# Questions at the Surface of HslJ

The target is HslJ, a heat shock protein from the bacterium Pseudoxanthobacter soli; the sequence shown may be one domain of it. The binder is a nanobody, a single antibody domain that reaches its target mainly through three loops, CDR1, CDR2 and CDR3.

Target, HslJ: MAGGGGLDGNWRIVDVDGKPVPKDSGLKITFKDATISGFAGCNTFKGPYMFHGTGAQTVAVGPLRTTRKACAAPVMALETAILRDVGTAHQINRADDGSVVFTNETGKITLRIEQVFD
Starting binder: EVQLVESGGGLVQPGGSLRLSCAASGFTISLAALAWFRQAPGKEREGVSGIDAVDGSTYYADSVKGRFTISSDNAKNTVYLQMNSLRPEDTAVYYCARVVFTIFGDLRPDEFAYWGKGTLVTVSS

Folding the sequences together gives this model.
Amino acid sequence: MAGGGGLDGNWRIVDVDGKPVPKDSGLKITFKDATISGFAGCNTFKGPYMFHGTGAQTVAVGPLRTTRKACAAPVMALETAILRDVGTAHQINRADDGSVVFTNETGKITLRIEQVFD
Amino acid sequence: EVQLVESGGGLVQPGGSLRLSCAASGFTISLAALAWFRQAPGKEREGVSGIDAVDGSTYYADSVKGRFTISSDNAKNTVYLQMNSLRPEDTAVYYCARVVFTIFGDLRPDEFAYWGKGTLVTVSS
Repeated sequence: MAGGGGLDGNWRIVDVDGKPVPKDSGLKITFKDATISGFAGCNTFKGPYMFHGTGAQTVAVGPLRTTRKACAAPVMALETAILRDVGTAHQINRADDGSVVFTNETGKITLRIEQVFD
Repeated sequence: EVQLVESGGGLVQPGGSLRLSCAASGFTISLAALAWFRQAPGKEREGVSGIDAVDGSTYYADSVKGRFTISSDNAKNTVYLQMNSLRPEDTAVYYCARVVFTIFGDLRPDEFAYWGKGTLVTVSS
């Protein structure tokens, strides 16, 4: 089953745990072929995802595999937050402004992403 | 809702055996990777053993290698830790957790989520 949800394409990460990230950060997420992938600051990552249930909002994200580079501690801390927020996503929804938000099982918005065409 | 529930802990004499169970709900373990951690009083939580059902690989900390065996039963959606030749230094609360991401590959707690409440293992005369 395809990943679903109409999310296929490239997205810029614009907010992590309520903190905006710079426009030129390079932090990104791609949805394609039931795979969520991207760049979290030091490493690239990928893993399977699928929407399930009667609503297309609920998602299951499988284990994320990454490249194994080490970077400076602040870069690794932000990367860890991004990877956790992707890997524990419970819902992925469009907001009124066209951005997409990730919500964990406790109902907290953890990531915000904006579509890019590049 | 993703939940992991540990059971099987108890009091056992040195040299004895215990089998811990980690029952999963809200996901299928055959598409996941899980690990056992333990935390002794006054110490940091440490990785004990892990199993990746996707590629079939297993991991054991050096301190338990040869004594502990991790396994899974997909039909029961449960992961087991068979602990043999137990020593007093194995005394700890044992936790089960699911892999969220893997950067370092050495069972770091910050790469895991959905921790169970733990099950106490006491190895004592």

Structures and outcomes alike are computed here, not measured: they are likely, but nobody has verified them. Residues are numbered sequentially along each chain, not by an antibody scheme.

How does the starting design sit? In the model, CDR3 does most of the work. Binder residue F101 packs among the target's L64, T80, L83 and R84, with V100 beside R84, G87 and T88. The backbones of V100 and T102 pair with that of the target's L64. From CDR2, D52 forms a salt bridge with the target's R65, and at the framework edge the backbone of V2 hydrogen-bonds to E105.

Each candidate below changes the incumbent, the best design so far. A candidate predicted to do better becomes the new incumbent; otherwise its replacements are dropped.

## CDR3 over the target's helices

Problem: The binder's R98 lightly brushes the target's V61 and G87, while I103 packs on T66, M76 and L83. Which direction does the predicted affinity for HslJ move with R98I + I103Y?

Solution: Downward, and by a large margin in the prediction. The incumbent stays. The model settles on no reliable placement for this candidate, so its new contacts cannot be read. R98I removes a positive charge and I103Y adds a polar group to a greasy position, but the pair alone cannot show which matters.

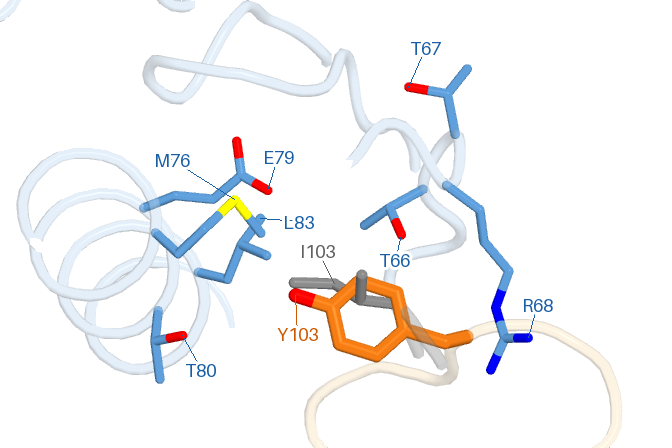
I103Y in close-up, with the old side chain gray, the new one orange and target residues including T66, M76, E79 and L83 blue. Only one of the repeated predictions is pictured each time, with dashes for its possible hydrogen bonds; the text counts only contacts that most of the models share.

Problem: The binder's V99 just grazes the target's P63, and I103 still packs on T66, M76 and L83. Would the V99S + I103W variant be predicted to bind HslJ less well than the incumbent?

Solution: Yes, far less well, by prediction. The incumbent stays, and again no dependable placement emerges. V99S gives up a greasy side chain near a proline, which may contribute, though the tryptophan arrives at the same time and the blame cannot be divided.

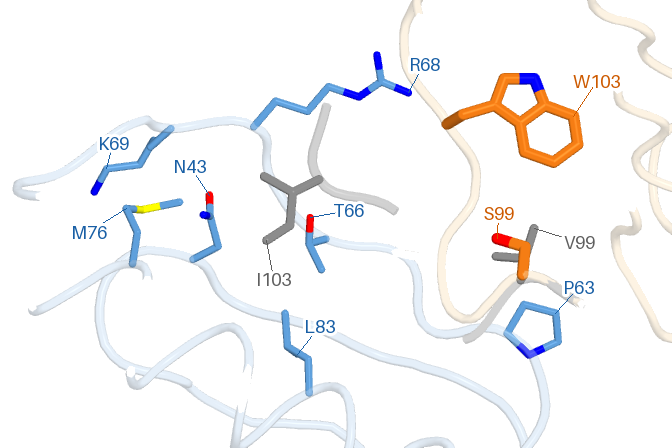
I103W and V99S, laid onto the earlier design's pose, near target residues P63, T66, M76 and L83.

Problem: The binder's V100 packs on the target's R84, G87 and T88 and pairs backbone to backbone with L64. F104 packs on M76. I'd be much obliged if you could tell me whether V100F + F104L improves the predicted affinity of this binder for HslJ.

Solution: No, the predicted affinity drops, plainly though not drastically. The incumbent stays. The modelled placement is too uncertain to interpret. One possibility is that phenylalanine is too large for the spot valine fills, but F104L also shrinks a neighbor, so this remains a guess.

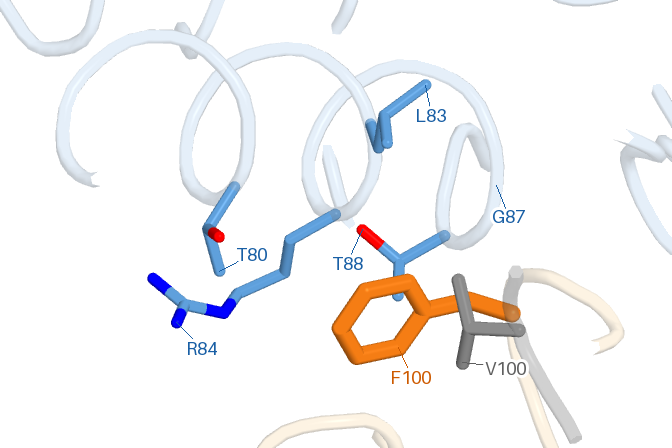
V100F beside target residues T80, L83, R84, G87 and T88.

## CDR2 and CDR3 side by side

Problem: The binder's D52, in CDR2, holds a salt bridge with the target's R65. F101, in CDR3, packs on L64, T80, L83 and R84. May I ask whether the D52E + F101W variant is predicted to bind HslJ less or more avidly than the incumbent?

Solution: Much less avidly, according to the prediction. The incumbent stays. No trustworthy contacts survive to compare. D52E keeps the negative charge on a longer side chain, and F101W keeps an aromatic but enlarges it; a poor fit in size is a reasonable suspicion for either.

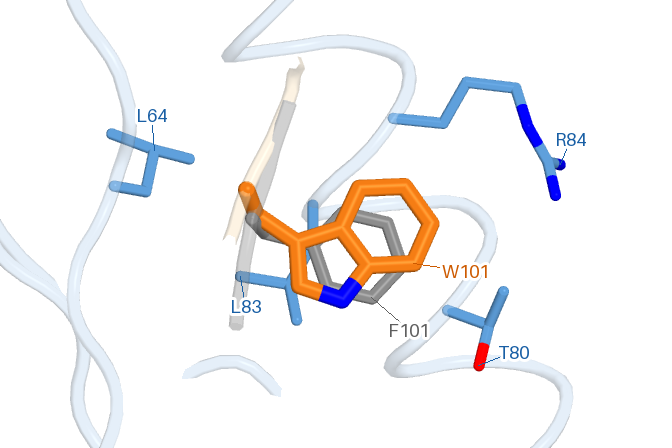
F101W among target residues L64, T80, L83 and R84.

Problem: The binder's V54, in CDR2, has no steady contact with the target. E111, in CDR3, only skims R84. Does V54I + E111L make this design a weaker predicted binder of HslJ?

Solution: Yes, weaker, by a plain margin in the prediction. The incumbent stays. The new arrangement is not resolved with any confidence. E111L removes a negative charge near the positive R84, a plausible cost, but V54I is not cleared by that.

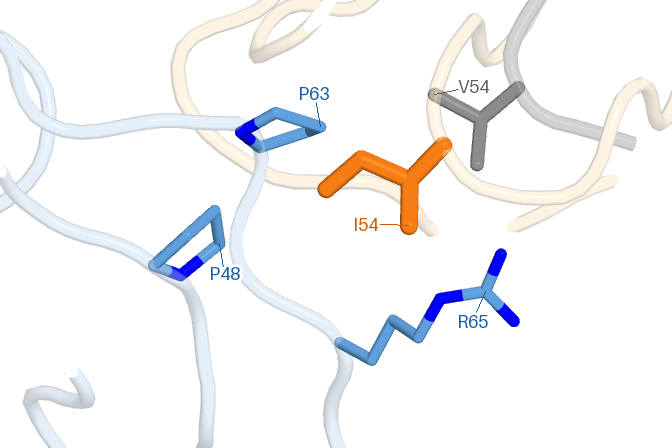
V54I near target residues P48, P63 and R65.

Problem: The binder's T102, in CDR3, uses its backbone to pair with the target's L64 and to hydrogen-bond to T66. P109 barely meets R84. Which way does the predicted affinity move with T102L + P109W?

Solution: Downward, plainly, in the prediction. The incumbent stays. The contacts do not explain why: the hydrogen bonds at T102 come from the backbone, which leucine also has, and the candidate's own placement is unclear.

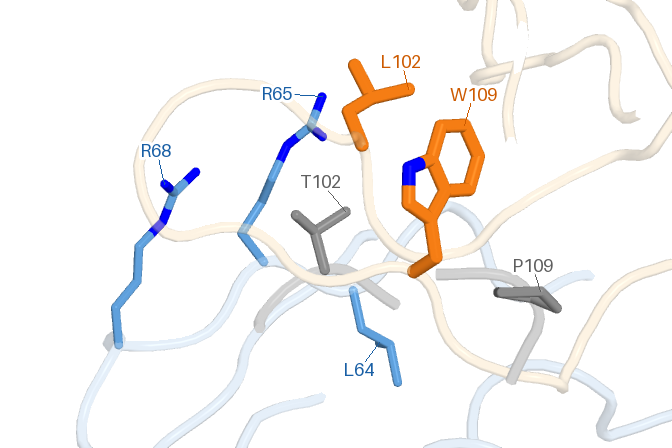
T102L and P109W, laid onto the earlier design's pose, near target residues L64, R65 and R68.

Problem: The binder's F101 sits against the target's L64, T80, L83 and R84, and Y114, also in CDR3, packs on T88. Would the F101H + Y114K variant be expected to bind less well than the incumbent?

Solution: Yes, less well, the prediction says, by a plain margin. The incumbent stays. Its contacts cannot be read reliably. Histidine is more polar than phenylalanine and probably suits the greasy L64 and L83 less, though Y114K may share the cost.

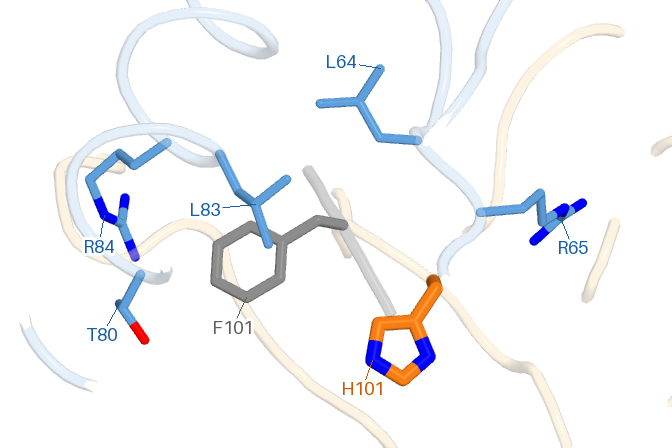
F101H, laid onto the earlier design's pose, near target residues L64, R65, T80, L83 and R84.

Problem: The binder's D55, in CDR2, makes no steady contact with the target. Does the single replacement D55F improve the predicted affinity for HslJ?

Solution: No, the predicted affinity drops, plainly. The incumbent stays. With no steady contact to lose and no reliable new placement to inspect, the contacts leave this result unexplained.

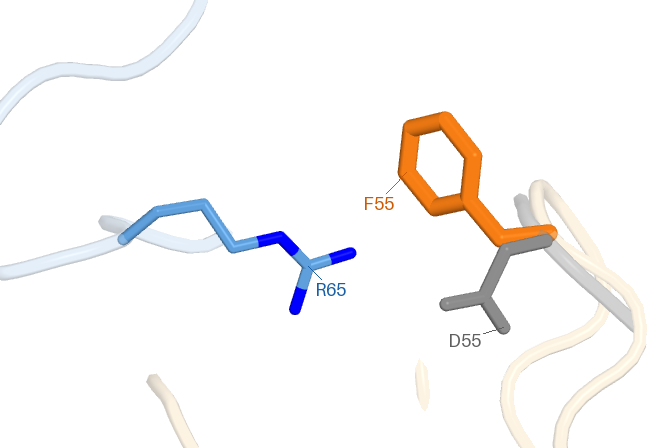
D55F, laid onto the earlier design's pose, near target residue R65.

## Position 103, between loop and helix

Problem: Return to the binder's I103, packed on the target's T66, M76 and L83, and change nothing else. Is the I103Y variant predicted to bind HslJ less or more avidly than the incumbent?

Solution: More avidly, by a plain margin in the prediction, so I103Y is carried forward. In the model, Y103 packs on the target's N43 and T66, hydrogen-bonds to E79, and makes a backbone hydrogen bond to R68. Nearby, T102 and F104 now pack on R65, while F104 leaves M76. Tyrosine probably helps because it offers a polar group to the charged E79, which isoleucine cannot. The same replacement fares far worse alongside R98I, which points to the loss of R98 as the costly part of that pair.

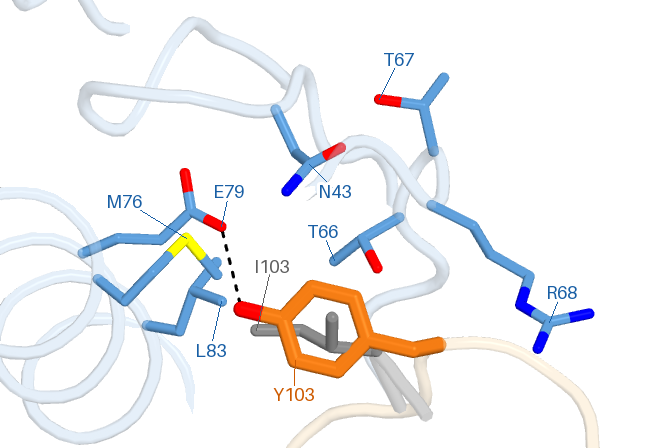
I103Y among target residues N43, T66, R68, M76, E79 and L83.

## CDR1 and CDR2 against the strands

Problem: In the new incumbent, the binder's L31, in CDR1, packs on the target's M50, and D55 now forms a salt bridge with R65. Does L31F + D55F make this a weaker predicted binder?

Solution: No, a stronger one, plainly, by prediction, and both replacements are carried forward. F31 spreads over the target's P48, Y49, M50, A60, V61 and G62, while F55 packs on R65 in place of the salt bridge. A large aromatic likely covers this greasy strand surface better than leucine does. D55F alone fares worse in the starting design, but the background differs here, so its share of the gain is unsettled.

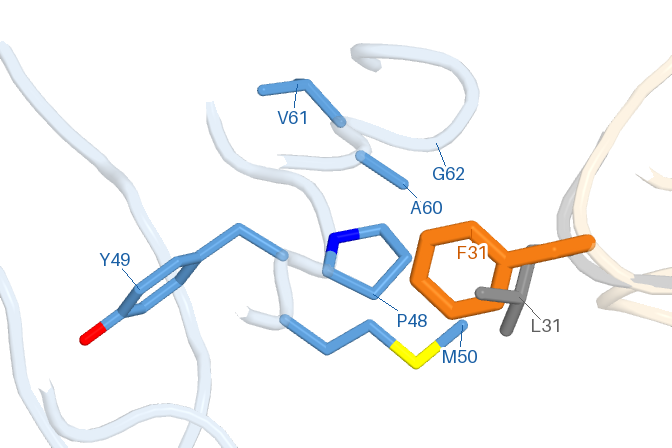
L31F over target residues P48, Y49, M50, A60, V61 and G62.

Problem: The binder's F55 packs on the target's R65, and F101 on L64, T80 and L83. Which direction does the predicted affinity take with F55D + F101D?

Solution: Downward, and far, in the prediction. The incumbent stays. No placement is firm enough to describe. A negative charge at position 101 is likely to be a poor match for L64 and L83, though F55D changes at the same time.

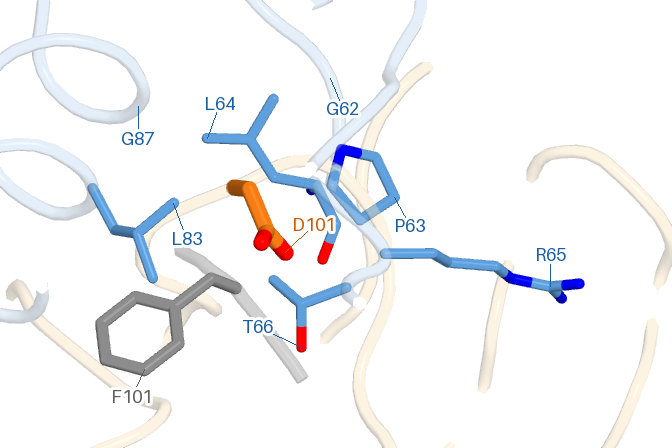
F101D, laid onto the earlier design's pose, near target residues P63, L64, R65, T66 and L83.

## The CDR3 backbone

Problem: The binder's T102 pairs by backbone with the target's L64 and T66 and packs on R65. The backbone of F112 hydrogen-bonds to R84. Would the T102P + F112W variant be predicted to bind less well than the incumbent?

Solution: Yes, far less well, by prediction. The incumbent stays. This time the model shows the losses: P102 packs only on P63, W112 merely brushes R84, V99 leaves P63, and V100 leaves R84 and T88. The binder's R108 also comes close to the target's R68, like charge to like. Proline's backbone has less capacity for hydrogen bonding, a likely part of the problem, though F112W came with it.

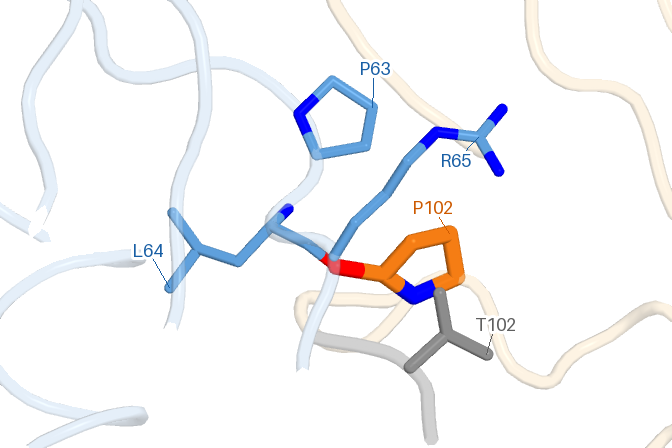
T102P near target residues P63, L64 and R65.

## The greasy patch under CDR1 and CDR2

Problem: The binder's F31 covers the target's P48, Y49, M50, A60, V61 and G62. I'd be grateful to know whether F31Y improves the predicted affinity.

Solution: No, the predicted affinity drops, by a large margin. The incumbent stays. Y31 packs on M50, H52 and A60 but gives up the rest of the patch. Elsewhere, V2 loses its backbone bond to E105, and V54 and V99 leave P63; F55 gains P48, and F104 gains T66 and T67, without making up the difference. The added hydroxyl is probably less at home on a greasy surface.

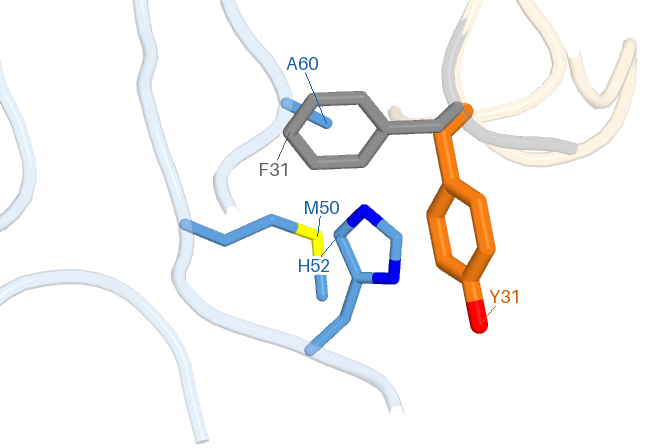
F31Y near target residues M50, H52 and A60, with the old binder laid onto the new pose.

Problem: The binder's V54 packs on the target's P63, and Y114 on T88. Is the V54A + Y114N variant predicted to bind less or more avidly than the incumbent?

Solution: Far less avidly, in the prediction. The incumbent stays. A54 scarcely meets M50, N114 finds no steady partner, and the whole pose shifts: F31 leaves P48 for H52, F55 moves onto P48 and Y49, and V2 loses E105. Both new side chains are smaller, so lost packing is a fair inference, shared between them.

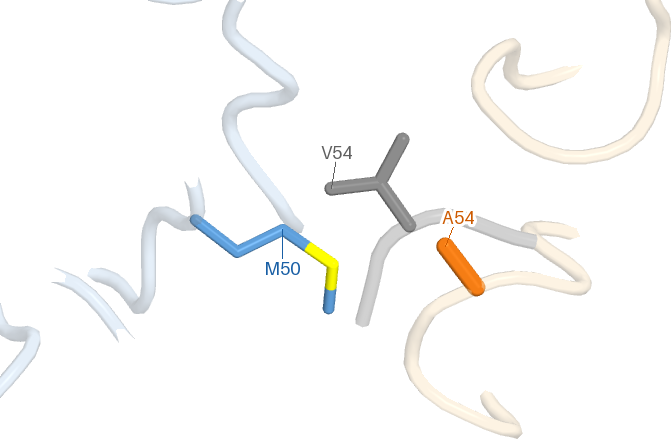
V54A near target residue M50, with the old binder laid onto the new pose.

## The CDR3 tip at R65 and T66

Problem: In the incumbent, the binder's F104 only grazes the target's R68, while the backbone of D110 hydrogen-bonds to R84. Does F104Q + D110E make the design a weaker predicted binder?

Solution: No, a stronger one, by a plain predicted margin, and both replacements are carried forward. Q104 packs on the target's R65, and its side chain hydrogen-bonds to the backbone of T66. E110 keeps the backbone bond to R84. Glutamine's polar side chain probably suits this spot better than phenylalanine, but D110E's share is unknown.

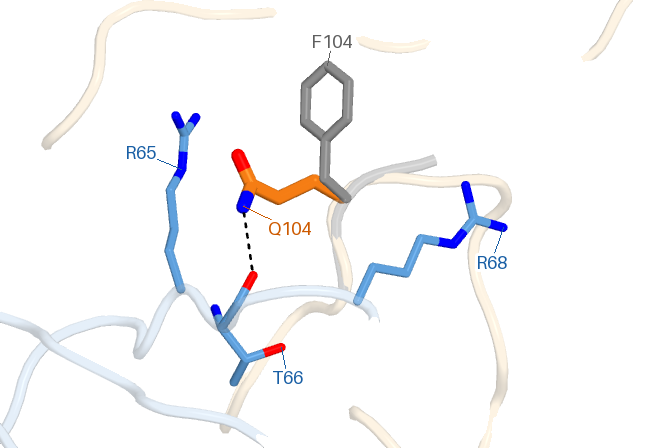
F104Q near target residues R65, T66 and R68.

## The whole interface

The last incumbent is the overall best. It carries L31F, D55F, I103Y, F104Q and D110E, and is predicted to bind far better than the starting design, in a pose the model holds with confidence.

Final binder: EVQLVESGGGLVQPGGSLRLSCAASGFTISFAALAWFRQAPGKEREGVSGIDAVFGSTYYADSVKGRFTISSDNAKNTVYLQMNSLRPEDTAVYYCARVVFTYQGDLRPEEFAYWGKGTLVTVSS

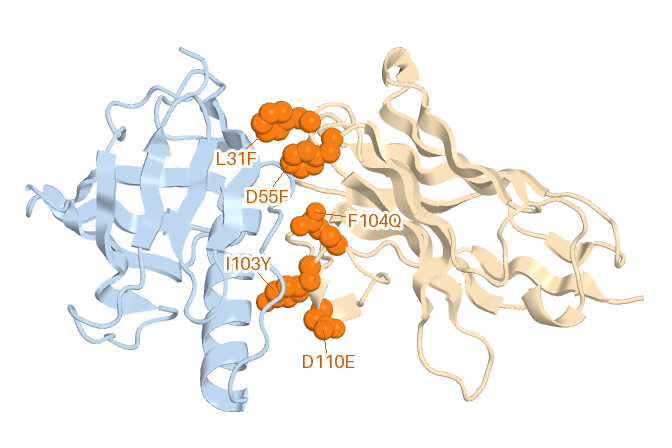
The whole final complex, with HslJ pale blue, the binder pale orange and the side chains that differ from the start as orange spheres.

## What HslJ wants from a binder

The predictions favor a large, purely greasy aromatic at position 31, laid over the target's strand residues from P48 to M50 and A60 to G62. Phenylalanine does this; tyrosine, tested alone, falls far behind. Next door, V54 packs on P63 and is best left as it is, although both its replacements were tried with partners.

In CDR3, the predictions favor keeping F101 against L64, T80 and L83. Tryptophan, histidine and aspartate all appear in candidates that fare worse, always with a second replacement. V100 and T102 hold the target's L64 and T66 through their backbones, so proline at 102 looks risky. Position 103 favors tyrosine, which can meet E79, and R98 seems worth keeping. Position 104 appears to favor a polar side chain that can reach T66, with the credit still shared with D110E.

Position 55 carries a warning about context: phenylalanine there is predicted to hurt the starting design, yet it belongs to the pair that helps once Y103 is in place. A replacement is best judged in the company it will keep.